Client: Which surface of the target does the binder cover? The target is a T9SS type A sorting domain-containing protein from the Bacteroidota/Chlorobiota group.

Target: MSSHNNHPKLVWQKNPEQDVDYYRIYRKKGTGNYTLLTTVSVSLPTEYVDNEETVCNPPPGAHCENEVVAKYYITAVDLTSKVSLPSNEVEAILQGTPPSKPTADNPFNGAVYAYSLSQNYPNPFNPTTTISYSIKSPGLVSLKVYDILGTEVASLVNENQEAGNYSVEFNAYNLTSGIYFYTLTSGNFVETKKLILLK

Starting minibinder: RPAHYFPLRLGEREVEWYEVYVEDGELRFRRYGEPEEIDEDDFLALFIQDYLNRGETVREAVRDFRAMLDYVRENPGEVRFDERWEPDR

Predicted complex (target, then binder):
Amino acid sequence: MSSHNNHPKLVWQKNPEQDVDYYRIYRKKGTGNYTLLTTVSVSLPTEYVDNEETVCNPPPGAHCENEVVAKYYITAVDLTSKVSLPSNEVEAILQGTPPSKPTADNPFNGAVYAYSLSQNYPNPFNPTTTISYSIKSPGLVSLKVYDILGTEVASLVNENQEAGNYSVEFNAYNLTSGIYFYTLTSGNFVETKKLILLK
Amino acid sequence: RPAHYFPLRLGEREVEWYEVYVEDGELRFRRYGEPEEIDEDDFLALFIQDYLNRGETVREAVRDFRAMLDYVRENPGEVRFDERWEPDR
């Protein structure tokens, strides 16, 4: 078991004596049950990155908060649709959700969006830049800009928004050149990025 | 070499460990397990994100960031884990 960009990565070896068509990848988290995660064609490299999870990899002597053990195995499906015995289980220690009340998602509106905050463009900028972001669930959205002392210098978004993709323009004509930080907050989602004003 | 280790909460299920250490009289910053250093301002952005994910303020993050840097600079030979990272709840 390895990782890629802080996500678990599975790597396995082909069995040269099998007429393999594809592989099935199964995962369970904690005390839950194994579920089919995906399939991988034999024509592809024998690897898979689980982008839904983030690994826990602290320095020696430290612990992640709310660790969750994930276990994976694979099966091979041959050209006659016969399924092999499961591989040996491998495990990864994941970063879990802090103990808190679960937040229910709103019903889907026919499109699937994720929370994201993009790096502003242009960056560096003078004196305007565009900040793009995505909202997964309807709710209050806050996008604020701070200086290096932590003082709020702009509030670009502070309103309820539906799920979707958004762009806002930030005009810094009244600000001095330097480093600033912008933060998107919506529900439990928080992300901060750096922007560089060069007048 | 000795380092101070900080767990930064970058998302709901995303805690990343960072090293802060002194090399050639200069503070250095690196994500644990990766070879490439990051600059101080990029590390501050992560530190702010951690504070906000914990319900703290940007102003508190900036204040505490300065104090953290001073502590590491004054204690370069120490191997420490940030006190606010506790396994117990």

Consultant: It covers the target's strands around F181, T192 and K194, and its loops around P59, T97 and L149. Every structure and outcome here is a computer prediction, with no laboratory measurement.

Client: The binder's R13 salt-bridges to target E53, and its I48 rests on target F181 and T192. How do R13→Q and I48→V change affinity?

Consultant: They probably lower it. Q13 has no lasting contact and the shorter V48 loses F181; either loss could be responsible.

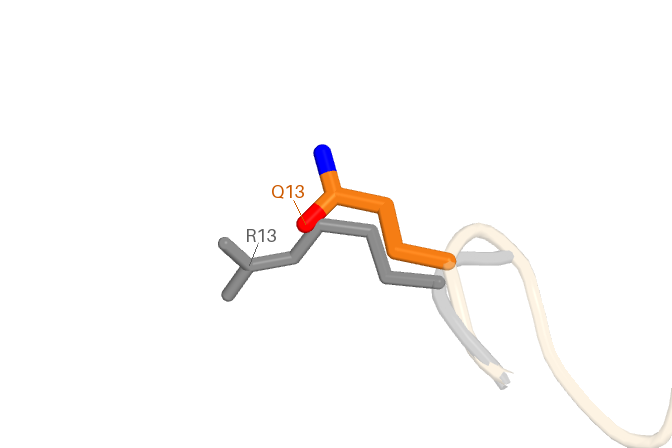
R13→Q, with no target residue near enough to draw; close-ups show old side chains gray, new ones orange and target residues blue. Here and below, any dashes link polar atoms that lie close in one sampled model; a bond that most other predictions lack is treated as absent in the text.

Client: L10 grazes target V190, and E14 grazes target T54 and Q95. Are L10→F and E14→N likely to make the binder stickier?

Consultant: No, likely unchanged. N14 hydrogen-bonds to T54, but binder E16 loses its bond to target N6, perhaps an even trade.

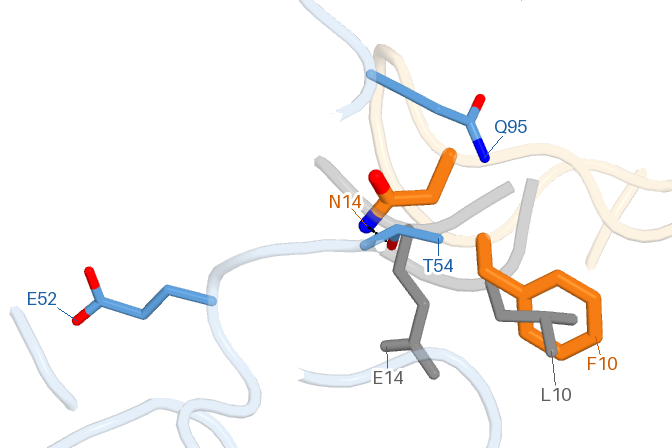
L10→F and E14→N, with target E52, T54 and Q95.

Client: D50 has no stable contact, and N53 brushes target N188 and V190. Does binding rise after D50→H and N53→R?

Consultant: Yes, it is predicted to rise, making this mutant the current lead. The binder repositions, with R53 lying against V190 and hydrogen-bonding to N188's backbone. H50 finds no partner, though it may still contribute.

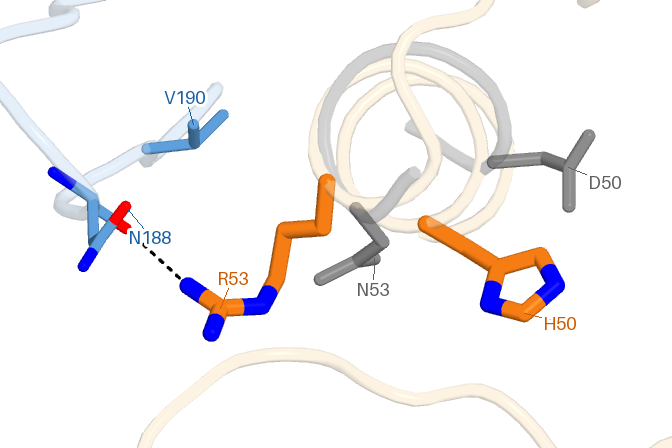
D50→H and N53→R, with target N188 and V190.

Client: In that lead, R53 makes those contacts and F81 has no firm ones. How do R53→Q and F81→A change affinity?

Consultant: They probably leave it unchanged. Q53 only skims target N188 and V190, so arginine's hydrogen bond seems dispensable.

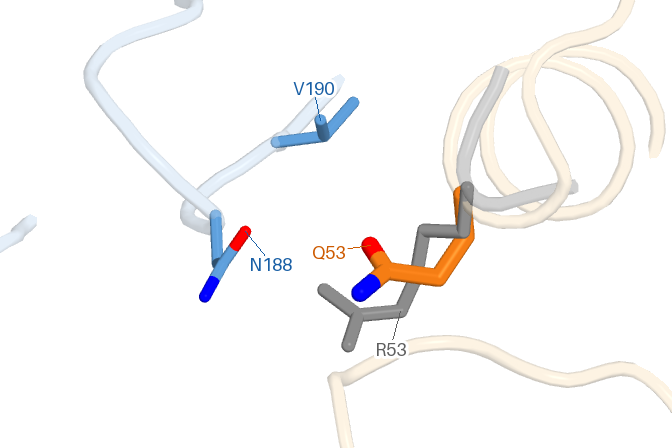
R53→Q, with target N188 and V190.

Client: D41 touches target I179 and K194, and A45 sits on target F181. Are D41→Y and A45→L likely to make it stickier?

Consultant: No, likely unchanged. Y41 reaches target I148 and L45 spreads onto target T192 through K194, but binder I48 and R53 lose contacts, possibly cancelling the gain.

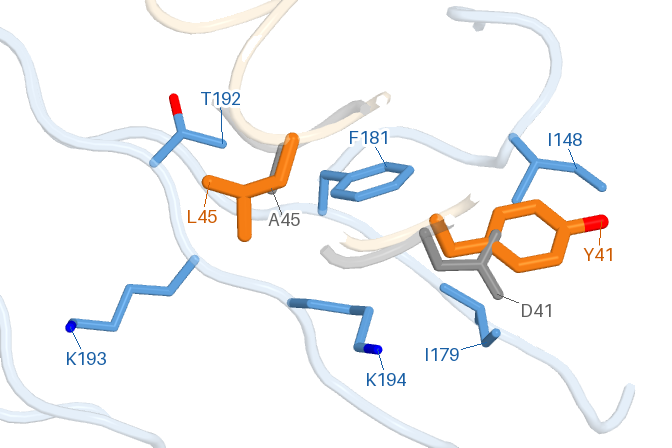
D41→Y and A45→L, with target I148, I179, F181, T192 and K194.

Client: Y32 now has no steady partner, while L52 lies against target T183 and V190. Does binding rise after Y32→L and L52→Q?

Consultant: No, predicted binding stays flat. Q52 hydrogen-bonds to target T183 and T192, suggesting these hydroxyl-bearing neighbors accept a polar side chain.

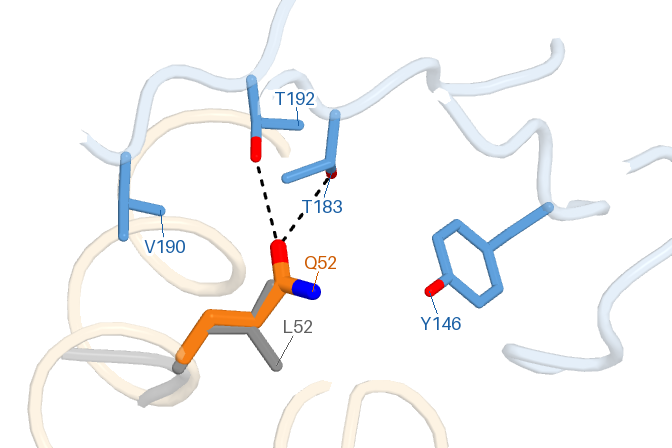
L52→Q, with target T183, V190 and T192.

Client: V62 nestles against target L149, and F81 is unengaged. How do V62→R and F81→E change affinity?

Consultant: They probably lower it sharply, and no reliable bound arrangement emerges. A long, charged arginine plausibly suits nonpolar L149 poorly, but E81 may share the blame.

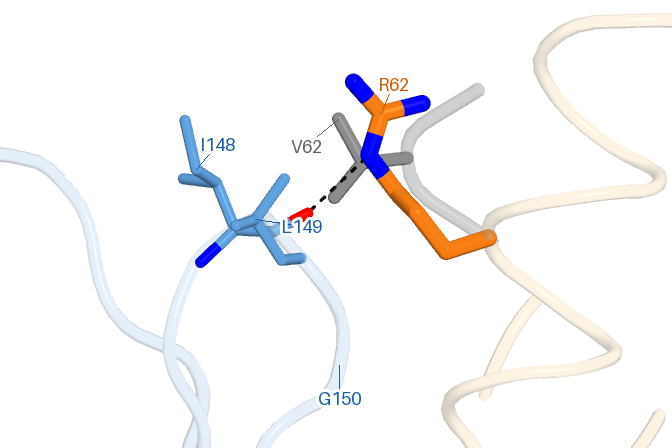
V62→R, with target I148, L149 and G150.

Client: E14 holds nothing consistently, and R59 hydrogen-bonds to target T151. Are E14→I and R59→I likely to make it stickier?

Consultant: No, likely unchanged. I14 meets target T54 and I59 meets target G150, so nonpolar contact may offset the lost bond.

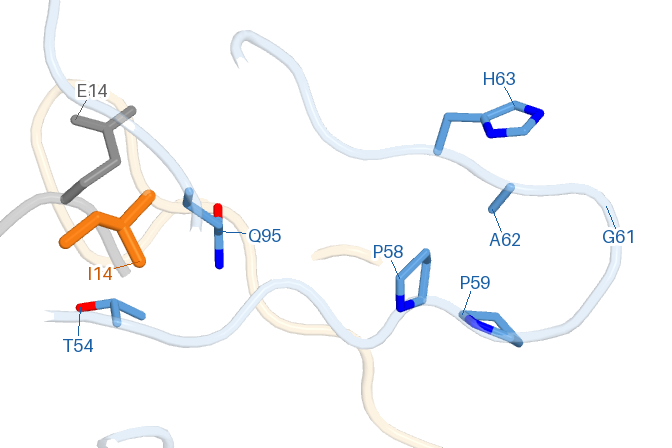
E14→I, with target T54, P58, P59 and Q95.

Client: A45 sits on target F181, while E56 has no regular contact. Does binding rise after A45→F and E56→D?

Consultant: No, predicted binding falls steeply. F45 touches target F181, T192 and K194, but the binder shifts, and its D39 and D42 lose their salt bridges to K194. Since leucine is tolerated here, the rigid ring may be too bulky, although D56 is not cleared.

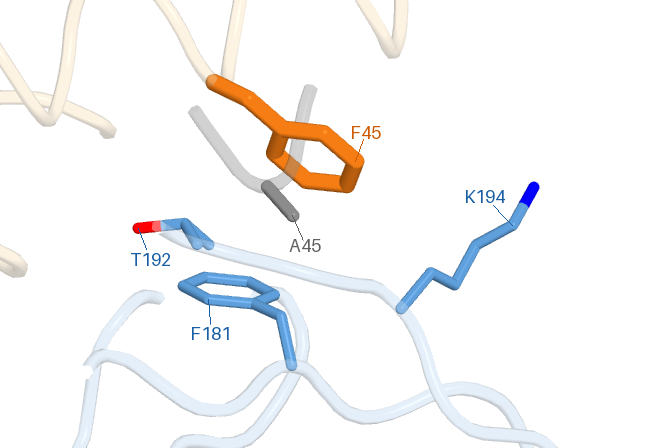
A45→F, with target F181, T192 and K194.

Client: R66 hydrogen-bonds to the backbone of target I148, and F81 is unengaged. How do R66→Q and F81→L change affinity?

Consultant: They probably leave it unchanged. Q66 gives up that bond while L81 settles on target G61 and A62, perhaps compensating.

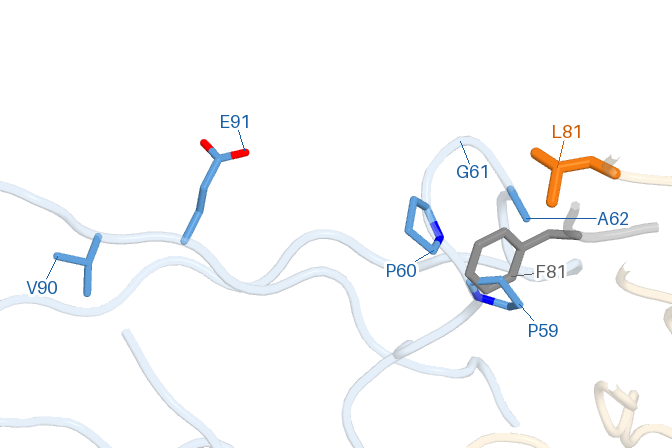
F81→L, with target P59, P60, G61 and A62.

Client: D39 salt-bridges to target K194, and R59 bonds to target T151. Are D39→E and R59→L likely to make it stickier?

Consultant: No, likely unchanged. E39 drops the bridge and L59 moves onto target G150. Neither original contact looks essential, though binder Y5 and W17 gain contacts with target P59 that could mask a cost.

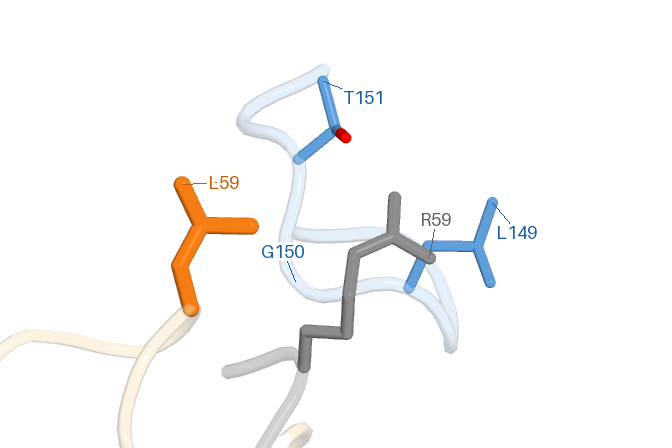
R59→L, with target L149, G150 and T151.

Client: A45 and I48 both press on target F181, and I48 also on target T192. Does binding rise after A45→Y and I48→H?

Consultant: No, predicted binding falls heavily, leaving no dependable model of the complex. Another ring at 45 may crowd F181, and polar histidine may replace isoleucine's packing poorly.

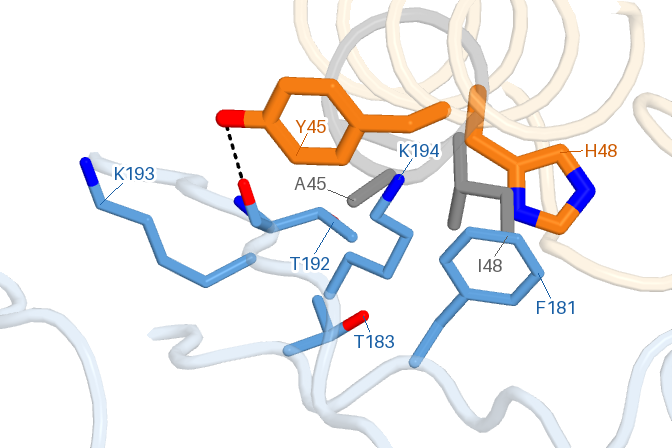
A45→Y and I48→H, with target F181, T183, T192 and K194.

Client: Neither E34 nor F81 keeps hold of the target. How do E34→A and F81→P change affinity?

Consultant: They probably raise it, and this mutant becomes the current lead. P81 meets target G61 and A62, and binder V15 regains a backbone hydrogen bond to target Q95. Leucine touches the same pair without a net gain, so proline may help by stiffening its loop, or the contact-free A34 may matter.

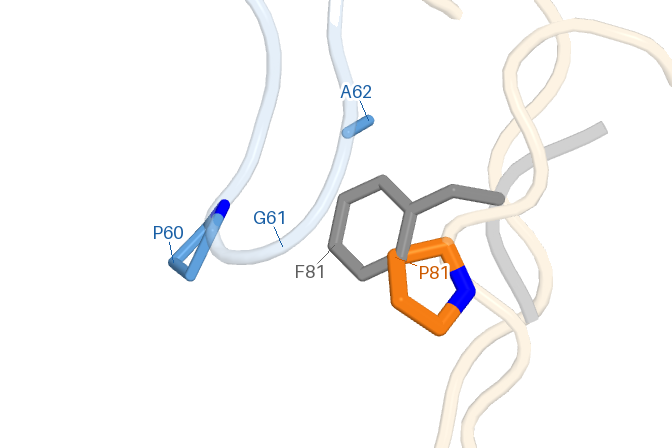
F81→P, with target P60, G61 and A62.

Client: W17 covers target P58, P59 and A62, and D42 salt-bridges to target K194. Are W17→Y and D42→N likely to make it stickier?

Consultant: No, likely less sticky. Y17 loses the proline-rich loop, and N42 keeps only a hydrogen bond to K194. Both the broad ring and the negative charge could be valuable.

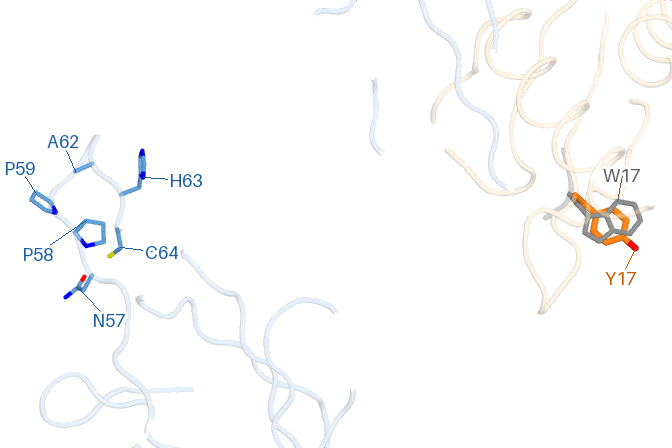
W17→Y, with target P58, P59 and A62.

Client: R13 pairs with target E53 and touches target T97, but lies near the like-charged target K29. L52 rests on target T183 and V190. Does binding rise after R13→Y and L52→T?

Consultant: Yes, predicted binding rises, giving a new current lead. Y13 lies on target G96 and T97, and T52 keeps V190. Tyrosine may help by removing the repulsion while supplying packing that glutamine lacks, but threonine's share is unknown.

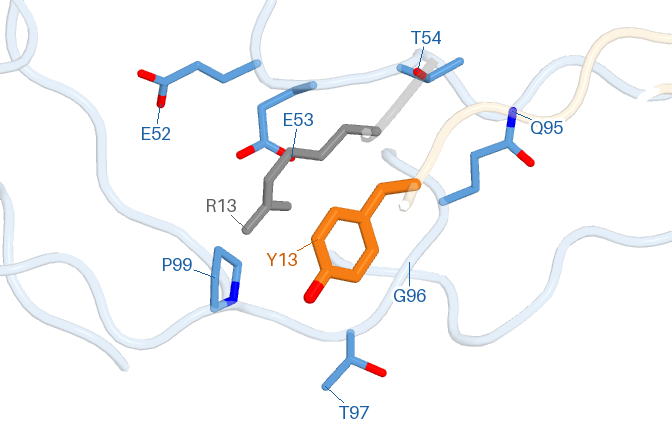
R13→Y, with target E53, G96 and T97.

Client: E16 lightly touches target N5 and N6, and T52 sits on target V190. How do E16→K and T52→R change affinity?

Consultant: They probably lower it greatly. K16 has no lasting contact, R52 merely skims target T183, T185 and V190, and binder V15 loses its backbone bond. Either new positive charge could be unsettling the fit.

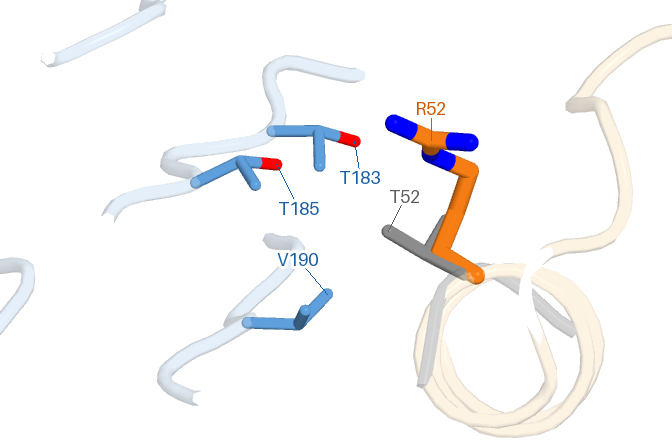
T52→R, with target T183, T185 and V190.

Client: Which design comes out best, and what does this target want?

Consultant: The best carries R13→Y, E34→A, D50→H, L52→T, N53→R and F81→P. It is predicted to bind far better than the start, with a confidently modelled interface.

Final sequence: RPAHYFPLRLGEYEVEWYEVYVEDGELRFRRYGAPEEIDEDDFLALFIQHYTRRGETVREAVRDFRAMLDYVRENPGEVRPDERWEPDR

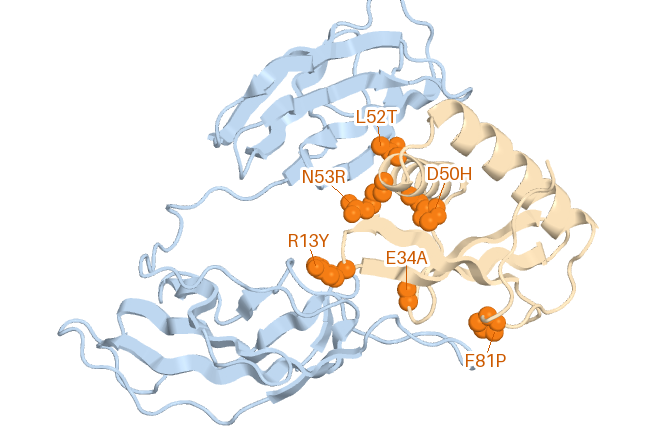
The final complex, with the target pale blue, the binder pale orange and substituted side chains as orange spheres.

Consultant: The predictions favor nonpolar binder residues on the target's F181, namely L44, a small A45 and I48, with acidic D42 beside the target's K194. They favor a broad W17 and a compact P81 against the target's proline-rich loop, Y13 on its G96 and T97, and V62 on its L149. Near the target's V190, uncharged residues suit binder position 52, and arginine or glutamine suits 53.

Because substitutions come in pairs, the warnings are inferences. The predictions argue against aromatic rings at binder position 45, valine or histidine at 48, arginine at 52 or 62, lysine at 16, glutamate at 81, and giving up W17 and D42 together.